# Editing a minibinder against a PorT family protein

The target was a PorT family protein from Tenacibaculum.

Target sequence: MGNTTINAQSDNTTIFGIKGGVNLSKINNGKNKLGMVIGAFAEFKMSDKFSIQPELLYSKQGAKFGSNNLKLNYINVPVLAKFSPINKISIEAGPQLGYLLSKSGGTLAKSNYKKLDLSAVIGLNYQISETIGIDARYNLGLKDITKTPGKHKIKFFNFCYLINFKN

Starting binder: HSEEEKLKQEILQFIAMAIFNIQMFQLQSKAVDEVEENPDDDEEVIDKIFEKFFEDYKENMKKMKEIMKAMKAAQQ

Computed backbone of the complex, before any changes:
């Protein structure tokens, strides 16, 4: 008899949700720019303490350069490994793909910016309840966001509220 | 049953998650590199790159689920 038992169903625990929050981003020696993030996530439980959580986020990023504010709006797709060493607390880490949707400000035209960005994410998640959580993340750009070589990497910190749709 | 056996299982799971993380970094980096190698940012080429990325992501997720399931079965 094949392995079609009830025990196989426990491996399909998936939690969907939405999240929203604020970004504080900068590029090079520019100053931090306040932005926002909103999106959805799916948490795939892999074991008692480990999960994989892909997300689809609309993320407003950029930097301030004196009177010239560079605004960069991305669709971000982080794929995070989550480790929950103790109840309600998780450590998150993983890659984040960014797709540049729009750009305004700065001295360069949008065509001088790469379509895709790659960053590394590390963060913490605290589940206040089964439905409501918060996370705090640091996002470190791994590639230049401009087509000209240099140290034009975006870095941002974000803080989000999460609402889980528990099933 | 022992604390040592539980710790060994958690270490194995951590290693599997780390390998998955590395694989996902490689997959996303490949997608970025391929888009950068696309002159004139041809949208059809970009769409094909994303299709490949999502196909490979799904395959990696499937493999990870099977690995974790196998670890649970060996634990029982």
């Amino acid at each position: 008899m094949g392995n079609t038992t009830i025990n196989a169903q426990s491996d399909n625990t998936t939690i969907f949700g939405i999240k929203g929050g604020v970004n504080l981003s900068k590029i090079n020696n520019g100053k931090n720019k306040l932005g926002m993030v909103i999106g959805a996530f799916a948490e795939f439980k892999m074991s008692d303490k480990f999960s994989i959580q892909p997300e689809l986020l609309y993320s407003k990023q950029g930097a301030k350069f004196g009177s010239n504010n560079l605004k960069l709006n991305y669709i971000n797709v982080p794929v995070l490994a989550k480790f929950s060493p103790i109840n309600k607390i998780s450590i998150e880490a993983g890659p984040q793909l960014g797709y540049l949707l729009s750009k305004s400000g700065g001295t360069l035209a949008k065509s001088n910016y790469k379509k895709l960005d790659l960053s590394a994410v590390i963060g913490l998640n605290y589940q206040i309840s089964e439905t409501i959580g918060i996370d705090a993340r640091y996002n470190l750009g791994l590639k230049d966001i401009t087509k000209t070589p240099g140290k034009h990497k975006i870095k941002f910190f974000n803080f989000c509220y999460l609402i889980n749709f528990k099933n | 049953h022992s604390e040592e056996e539980k710790l060994k299982q958690e270490i194995l799971q951590f290693i599997a998650m780390a390998i998955f993380n590395i694989q996902m970094f490689q997959l996303q980096s490949k997608a970025v590199d391929e888009v950068e190698e696309n002159p004139d940012d041809d949208e059809e080429v970009i769409d094909k790159i994303f299709e490949k990325f999502f196909e490979d992501y799904k395959e990696n997720m499937k493999k990870m689920k099977e690995i974790m399931k196998a670890m649970k079965a060996a634990q029982q």

Every structure and effect reported here was computed rather than measured.

## Round 1: Glu36Asp

With Glu36Asp, the binder was predicted to outperform the starting design. Both side chains, on the binder's first helix, lay against the target's Lys114 and formed a salt bridge with it. The shorter aspartate may have held that pairing with less loss of flexibility, though the contacts showed no difference. This variant became the incumbent, the design to which further edits were made.

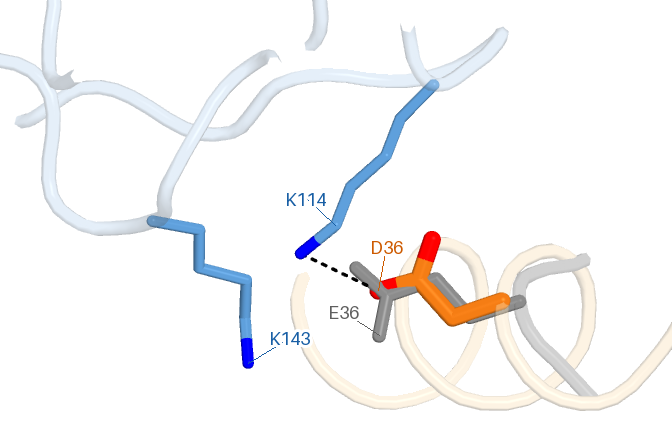
Glu36Asp near the target's Lys114 and Lys143, with the old side chain gray, the new one orange and target residues blue. Here and below, any dashes link polar atoms that lie close in one sampled model; the text follows the consensus of the predictions, so the two can differ.

## Round 2: Asn21Val

The Asn21Val variant was expected to bind less tightly than the incumbent. Asn21, on the first helix, had hydrogen-bonded to the backbone of the target's Ala93. Valine's side chain cannot do that, and it only grazed target residues Ala81, Ala93, Gly94 and Pro95, apparently too little to compensate. Asn21 stayed.

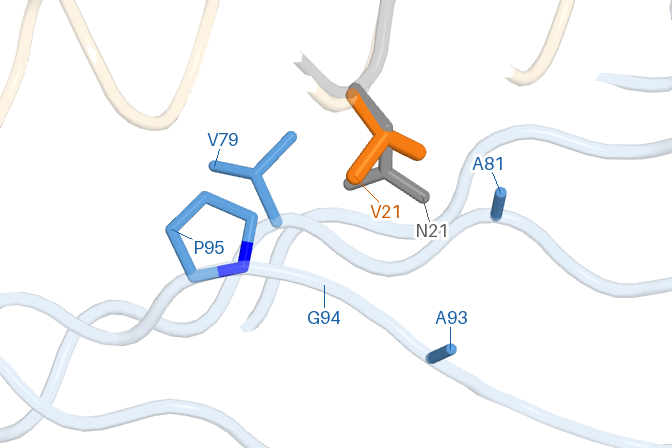
Asn21Val near the target's Val79, Ala81, Ala93, Gly94 and Pro95.

## Round 3: Phe14Asn

When Phe14Asn was modeled, the complex was greatly destabilized. The first-helix phenylalanine had rested against the target's Phe50, whereas the variant could not be placed reliably on the target. A small polar amide was probably a poor substitute for one aromatic ring against another, and the edit was dropped.

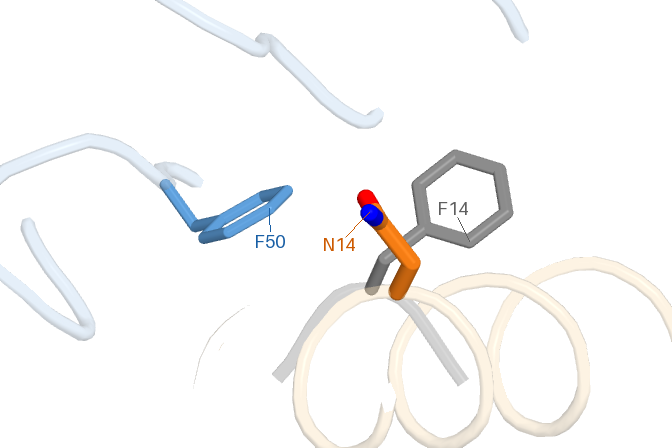
Phe14Asn beside the target's Phe50.

## Round 4: Gln13Leu and Lys58Asn

Carrying Gln13Leu and Lys58Asn, the binder was severely impaired in predicted binding. On the first helix, leucine kept glutamine's contact with the target's Phe50 but lost its hydrogen bond to Ser47. Position 58, on the second helix, had no consistent target contact in either form, while the binder's Phe53 gained one with the target's Leu97. The missing hydrogen bond was a plausible cause, but neither edit was tested alone. Both were discarded.

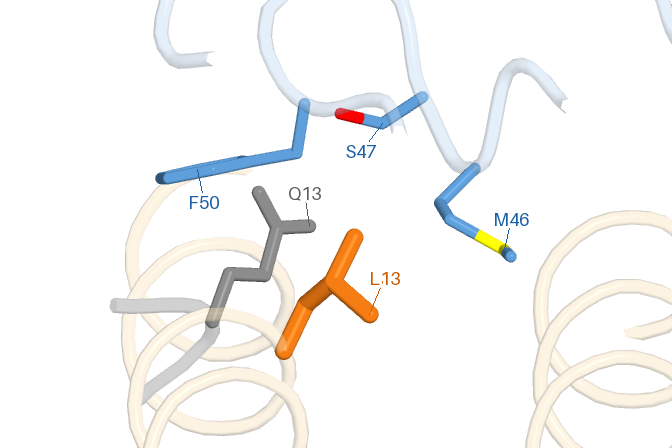
Gln13Leu near the target's Met46, Ser47 and Phe50.

## Round 5: Ser29Asp and Ile46Leu

Ser29Asp with Ile46Leu left the incumbent as by far the better predicted binder. Ser29, on the first helix, had only brushed the target's Leu118 and Lys143, and Ile46, on the second, had leaned on its Lys115. The variant yielded no dependable binding arrangement. A carboxylate near Leu118 or the altered branching at position 46 could have been responsible, and neither edit was kept.

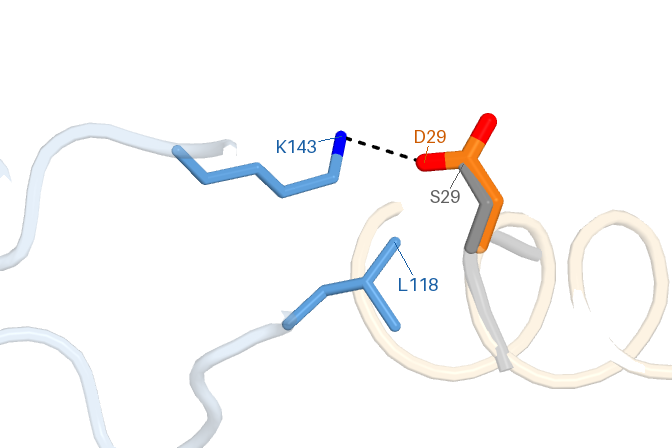
Ser29Asp near the target's Leu118 and Lys143.

## Round 6: Glu10Tyr

The Glu10Tyr variant was expected to bind about as well as the incumbent. Glu10, early in the first helix, had lain against the target's Lys49 and formed a salt bridge with it. Tyrosine gave up the charge pair but contacted both Lys49 and the neighboring Asp48, hydrogen-bonding to the latter. The exchange seemed roughly even, and Glu10 remained.

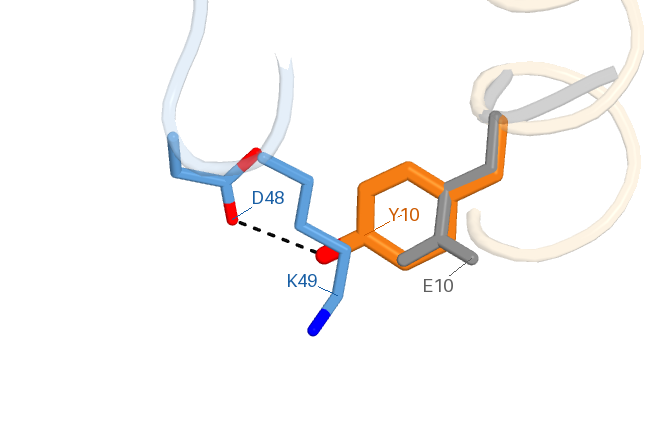
Glu10Tyr beside the target's Asp48 and Lys49.

## Round 7: Met24Lys

Modeling Met24Lys sharply destabilized the complex. Met24, midway along the first helix, had nestled against the target's Val79 and Pro95, and with lysine no trustworthy complex emerged. Burying a charge against nonpolar residues costs hydration with nothing in return, which likely explained the result. The edit was rejected.

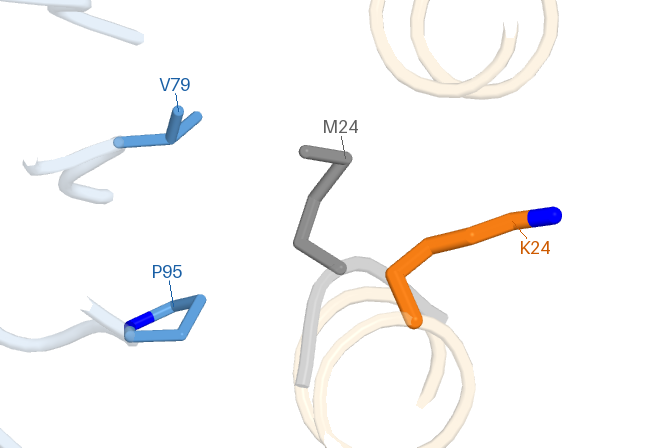
Met24Lys near the target's Val79 and Pro95.

## Round 8: Val32Leu

With Val32Leu, the binder was heavily impaired in computed binding. The first-helix valine had fitted against the target's Leu116 and Lys143, but the leucine variant found no convincing placement. Both side chains are hydrophobic, so size or shape was the likelier problem, perhaps a lack of room for an extra carbon. Val32 stayed.

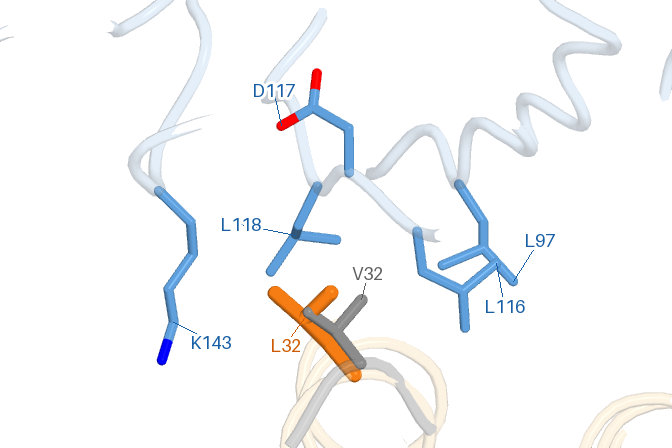
Val32Leu among the target's Leu97, Leu116, Asp117, Leu118 and Lys143.

## Round 9: Tyr57Phe

Tyr57Phe gave a binder predicted to roughly match the incumbent. Tyrosine, on the second helix, had touched the target's Val79, and phenylalanine touched both Val79 and Pro54. The hydroxyl therefore appeared dispensable, with the ring supplying the contact. The incumbent kept its tyrosine.

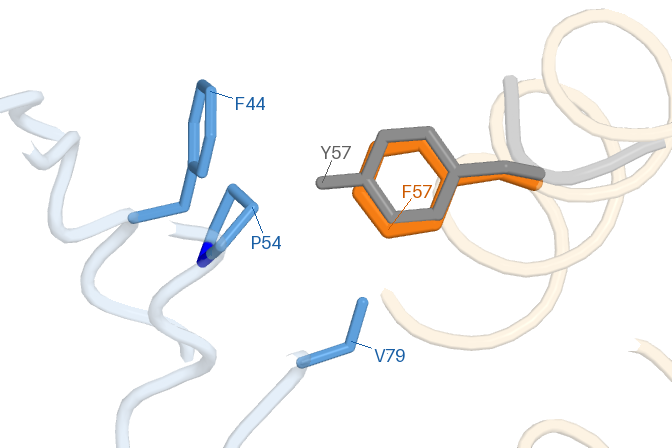
Tyr57Phe near the target's Phe44, Pro54 and Val79.

## Round 10: Gln28Met

The Gln28Met variant was expected to bind more tightly than the incumbent. Gln28, on the first helix, had contacted the target's Pro95, Leu97 and Leu118 and hydrogen-bonded to the backbone of Gln96 and Leu97. Methionine lost those bonds but packed against all four residues and also reached Val79. In such nonpolar surroundings, a flexible hydrophobic chain was probably worth more than an amide that had to shed water to bind. This variant became the incumbent.

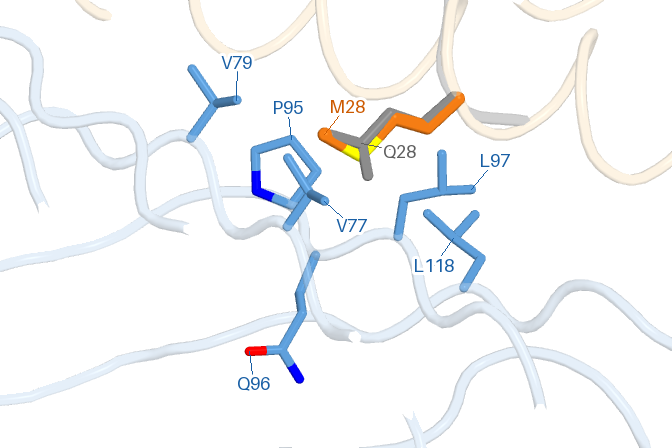
Gln28Met among the target's Val77, Val79, Pro95, Gln96, Leu97 and Leu118.

## Round 11: Ile19Glu

When Ile19Glu was modeled, the complex was destabilized. Neither side chain at this first-helix position made lasting contact with the target, so the interface offered no explanation. Glutamate may instead have disturbed the binder's own packing. Ile19 was retained.

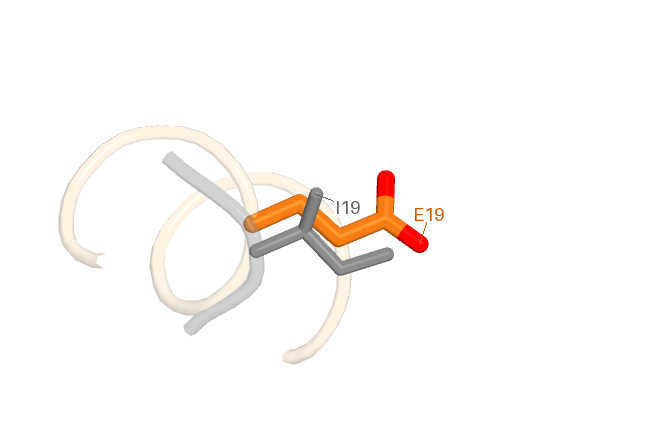
Ile19Glu, with no target residue close enough to be drawn.

## Round 12: Met17Leu

Carrying Met17Leu, the binder was badly impaired in predicted binding. Leucine met the same target residues from the first helix as methionine had: Phe50, Ile52 and Ala81. Elsewhere, the binder's Met24 lost the target's Pro95, and its Lys65 gained the target's Phe44. The branched side chain may have shifted how the helices sat, although these small changes hardly accounted for so large an effect. The edit was dropped.

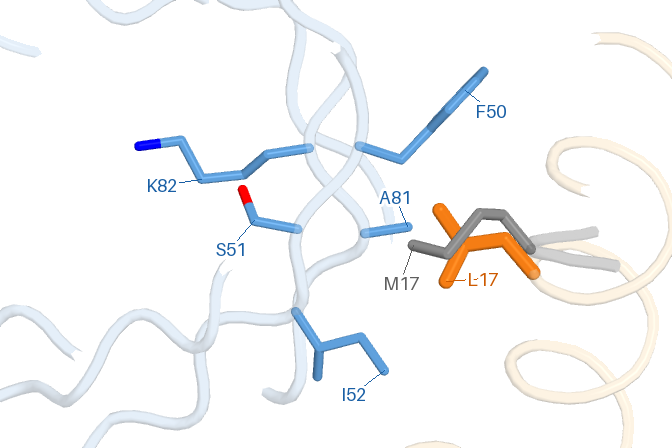
Met17Leu near the target's Phe50, Ser51, Ile52, Ala81 and Lys82.

## Round 13: Met17Lys

Against Met17Lys, the incumbent remained much the better binder in the prediction. Methionine's contacts with the target's Phe50, Ile52 and Ala81 gave way to a complex too uncertain to interpret. Lysine is also unbranched and flexible, but its charged tip presumably suited this hydrophobic patch poorly. Met17 stayed.

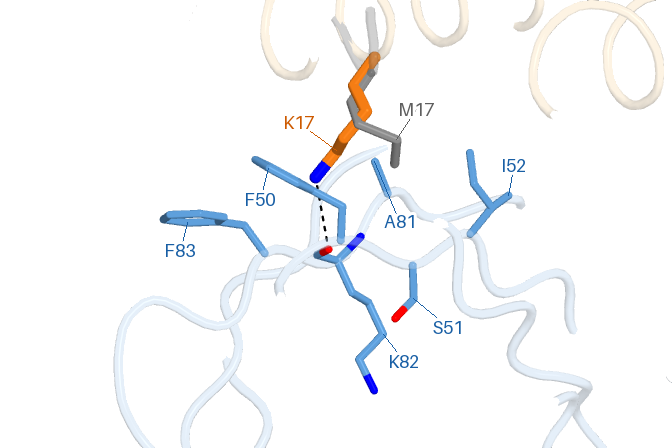
Met17Lys near the target's Phe50, Ser51, Ile52, Ala81, Lys82 and Phe83.

## Round 14: Met17Phe

The Met17Phe variant was expected to bind less tightly than the incumbent, though the loss was smaller than with leucine or lysine. The ring kept methionine's target partners and added Met46 and Ser51, so broader contact did not ensure a better fit. Together, the substitutions suggested that this site favored a side chain that was both nonpolar and pliable. Methionine was kept.

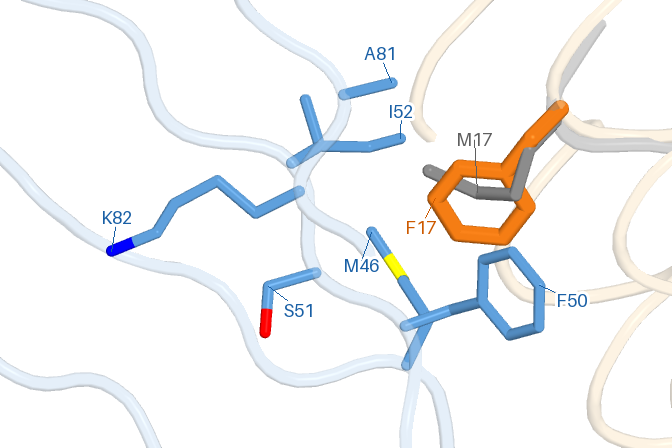
Met17Phe near the target's Met46, Phe50, Ser51, Ile52, Ala81 and Lys82.

## Round 15: Met24Arg

In the model, Met24Arg strongly destabilized the complex. Where methionine had covered the target's Val79 and Pro95, arginine left the binder without a credible docked position. Its agreement with lysine supported the inference that this nonpolar spot could not accommodate a positive charge. The edit was discarded.

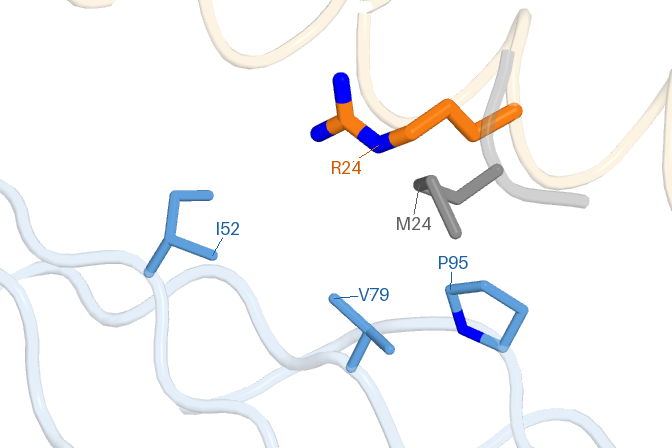
Met24Arg near the target's Ile52, Val79 and Pro95.

## Round 16: Ser29Lys and Phe53Met

Carrying Ser29Lys and Phe53Met, the binder was improved in predicted binding. On the first helix, serine's glancing contact with the target's Leu118 and Lys143 gave way to lysine packed against Leu118. On the second, Met53 settled against the target's Leu97, where phenylalanine had made no regular contact. The binder's Met64 also picked up the target's Met46. Both new side chains have flexible nonpolar stretches that could have helped cover the leucines, but the credit could not be divided. The pair entered the incumbent.

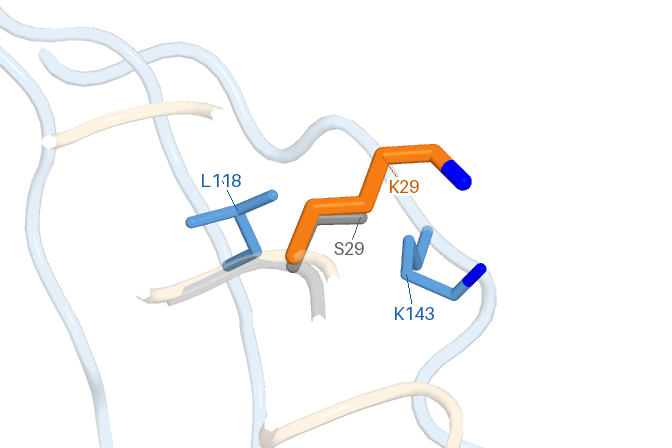
Ser29Lys near the target's Leu118 and Lys143.

## Round 17: Leu12Asn

With Leu12Asn, the binder was predicted to be about level with the incumbent. Neither residue at this first-helix position engaged the target steadily, which probably explained the tolerance. The binder's Ile46 lost contact with the target's Lys115 at no evident cost. Leu12 remained.

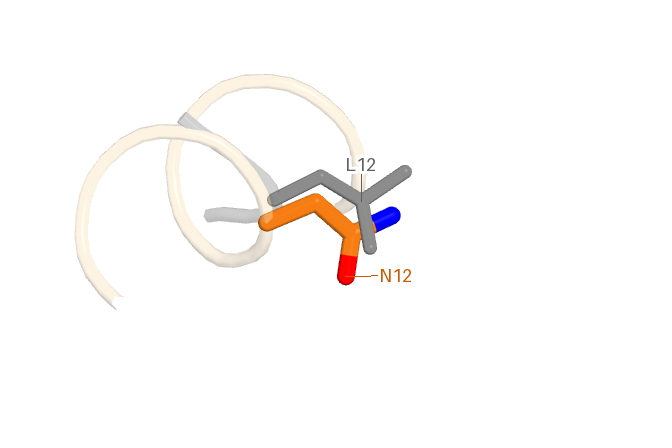
Leu12Asn, with no target residue near enough to be shown.

## Round 18: Met24Ile

The Met24Ile variant was expected to bind about as tightly as the incumbent. Isoleucine preserved the contacts with the target's Val79 and Pro95. The binder's Phe25 exchanged the target's Gly94 and Ala120 for Leu118, and its Met64 lost the target's Ile52. Set beside lysine and arginine, this suggested that position 24 needed nonpolar character more than methionine's exact shape. The incumbent was unchanged.

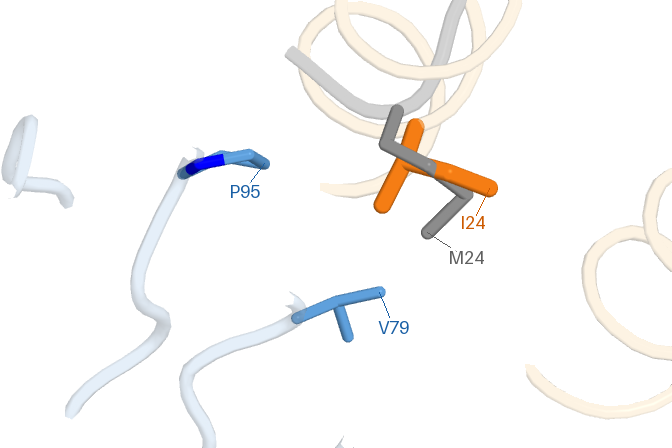
Met24Ile beside the target's Val79 and Pro95.

## The final design

The best design came from round 16 and carried Gln28Met, Ser29Lys, Glu36Asp and Phe53Met. It was predicted to bind far better than the starting design, with a confidently modeled interface.

Final binder: HSEEEKLKQEILQFIAMAIFNIQMFQLMKKAVDEVDENPDDDEEVIDKIFEKMFEDYKENMKKMKEIMKAMKAAQQ

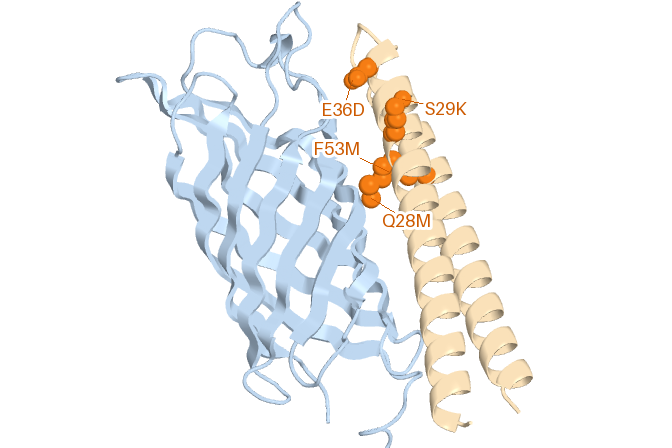
The whole final complex, with the target pale blue, the binder pale orange and the side chains that differ from the start as orange spheres.

## What this target wants from a binder

The predictions favored a hydrophobic first-helix face laid across the target's strands. That meant an aromatic ring at binder position 14 against the target's Phe50, methionine at 17, methionine or isoleucine at 24, methionine at 28 and a compact valine at 32. The binder's Phe20 and Phe25 completed this face but were never edited. The second helix added nonpolar contacts, including either tyrosine or phenylalanine at 57, and Met53 was favored in combination with Lys29.

Polar contacts were favored at particular sites: the binder's Asn21 bonding to the backbone of the target's Ala93, Asp36 pairing with the target's Lys114, and, less certainly, Gln13 bonding to the target's Ser47. Binder position 10 accepted glutamate or tyrosine.

The predictions argued against positive charge at binder positions 17 and 24, a small polar residue at 14, valine at 21, leucine or phenylalanine at 17, and leucine at 32. They also disfavored glutamate at 19, even without steady target contact, and the pairs Gln13Leu with Lys58Asn and Ser29Asp with Ile46Leu.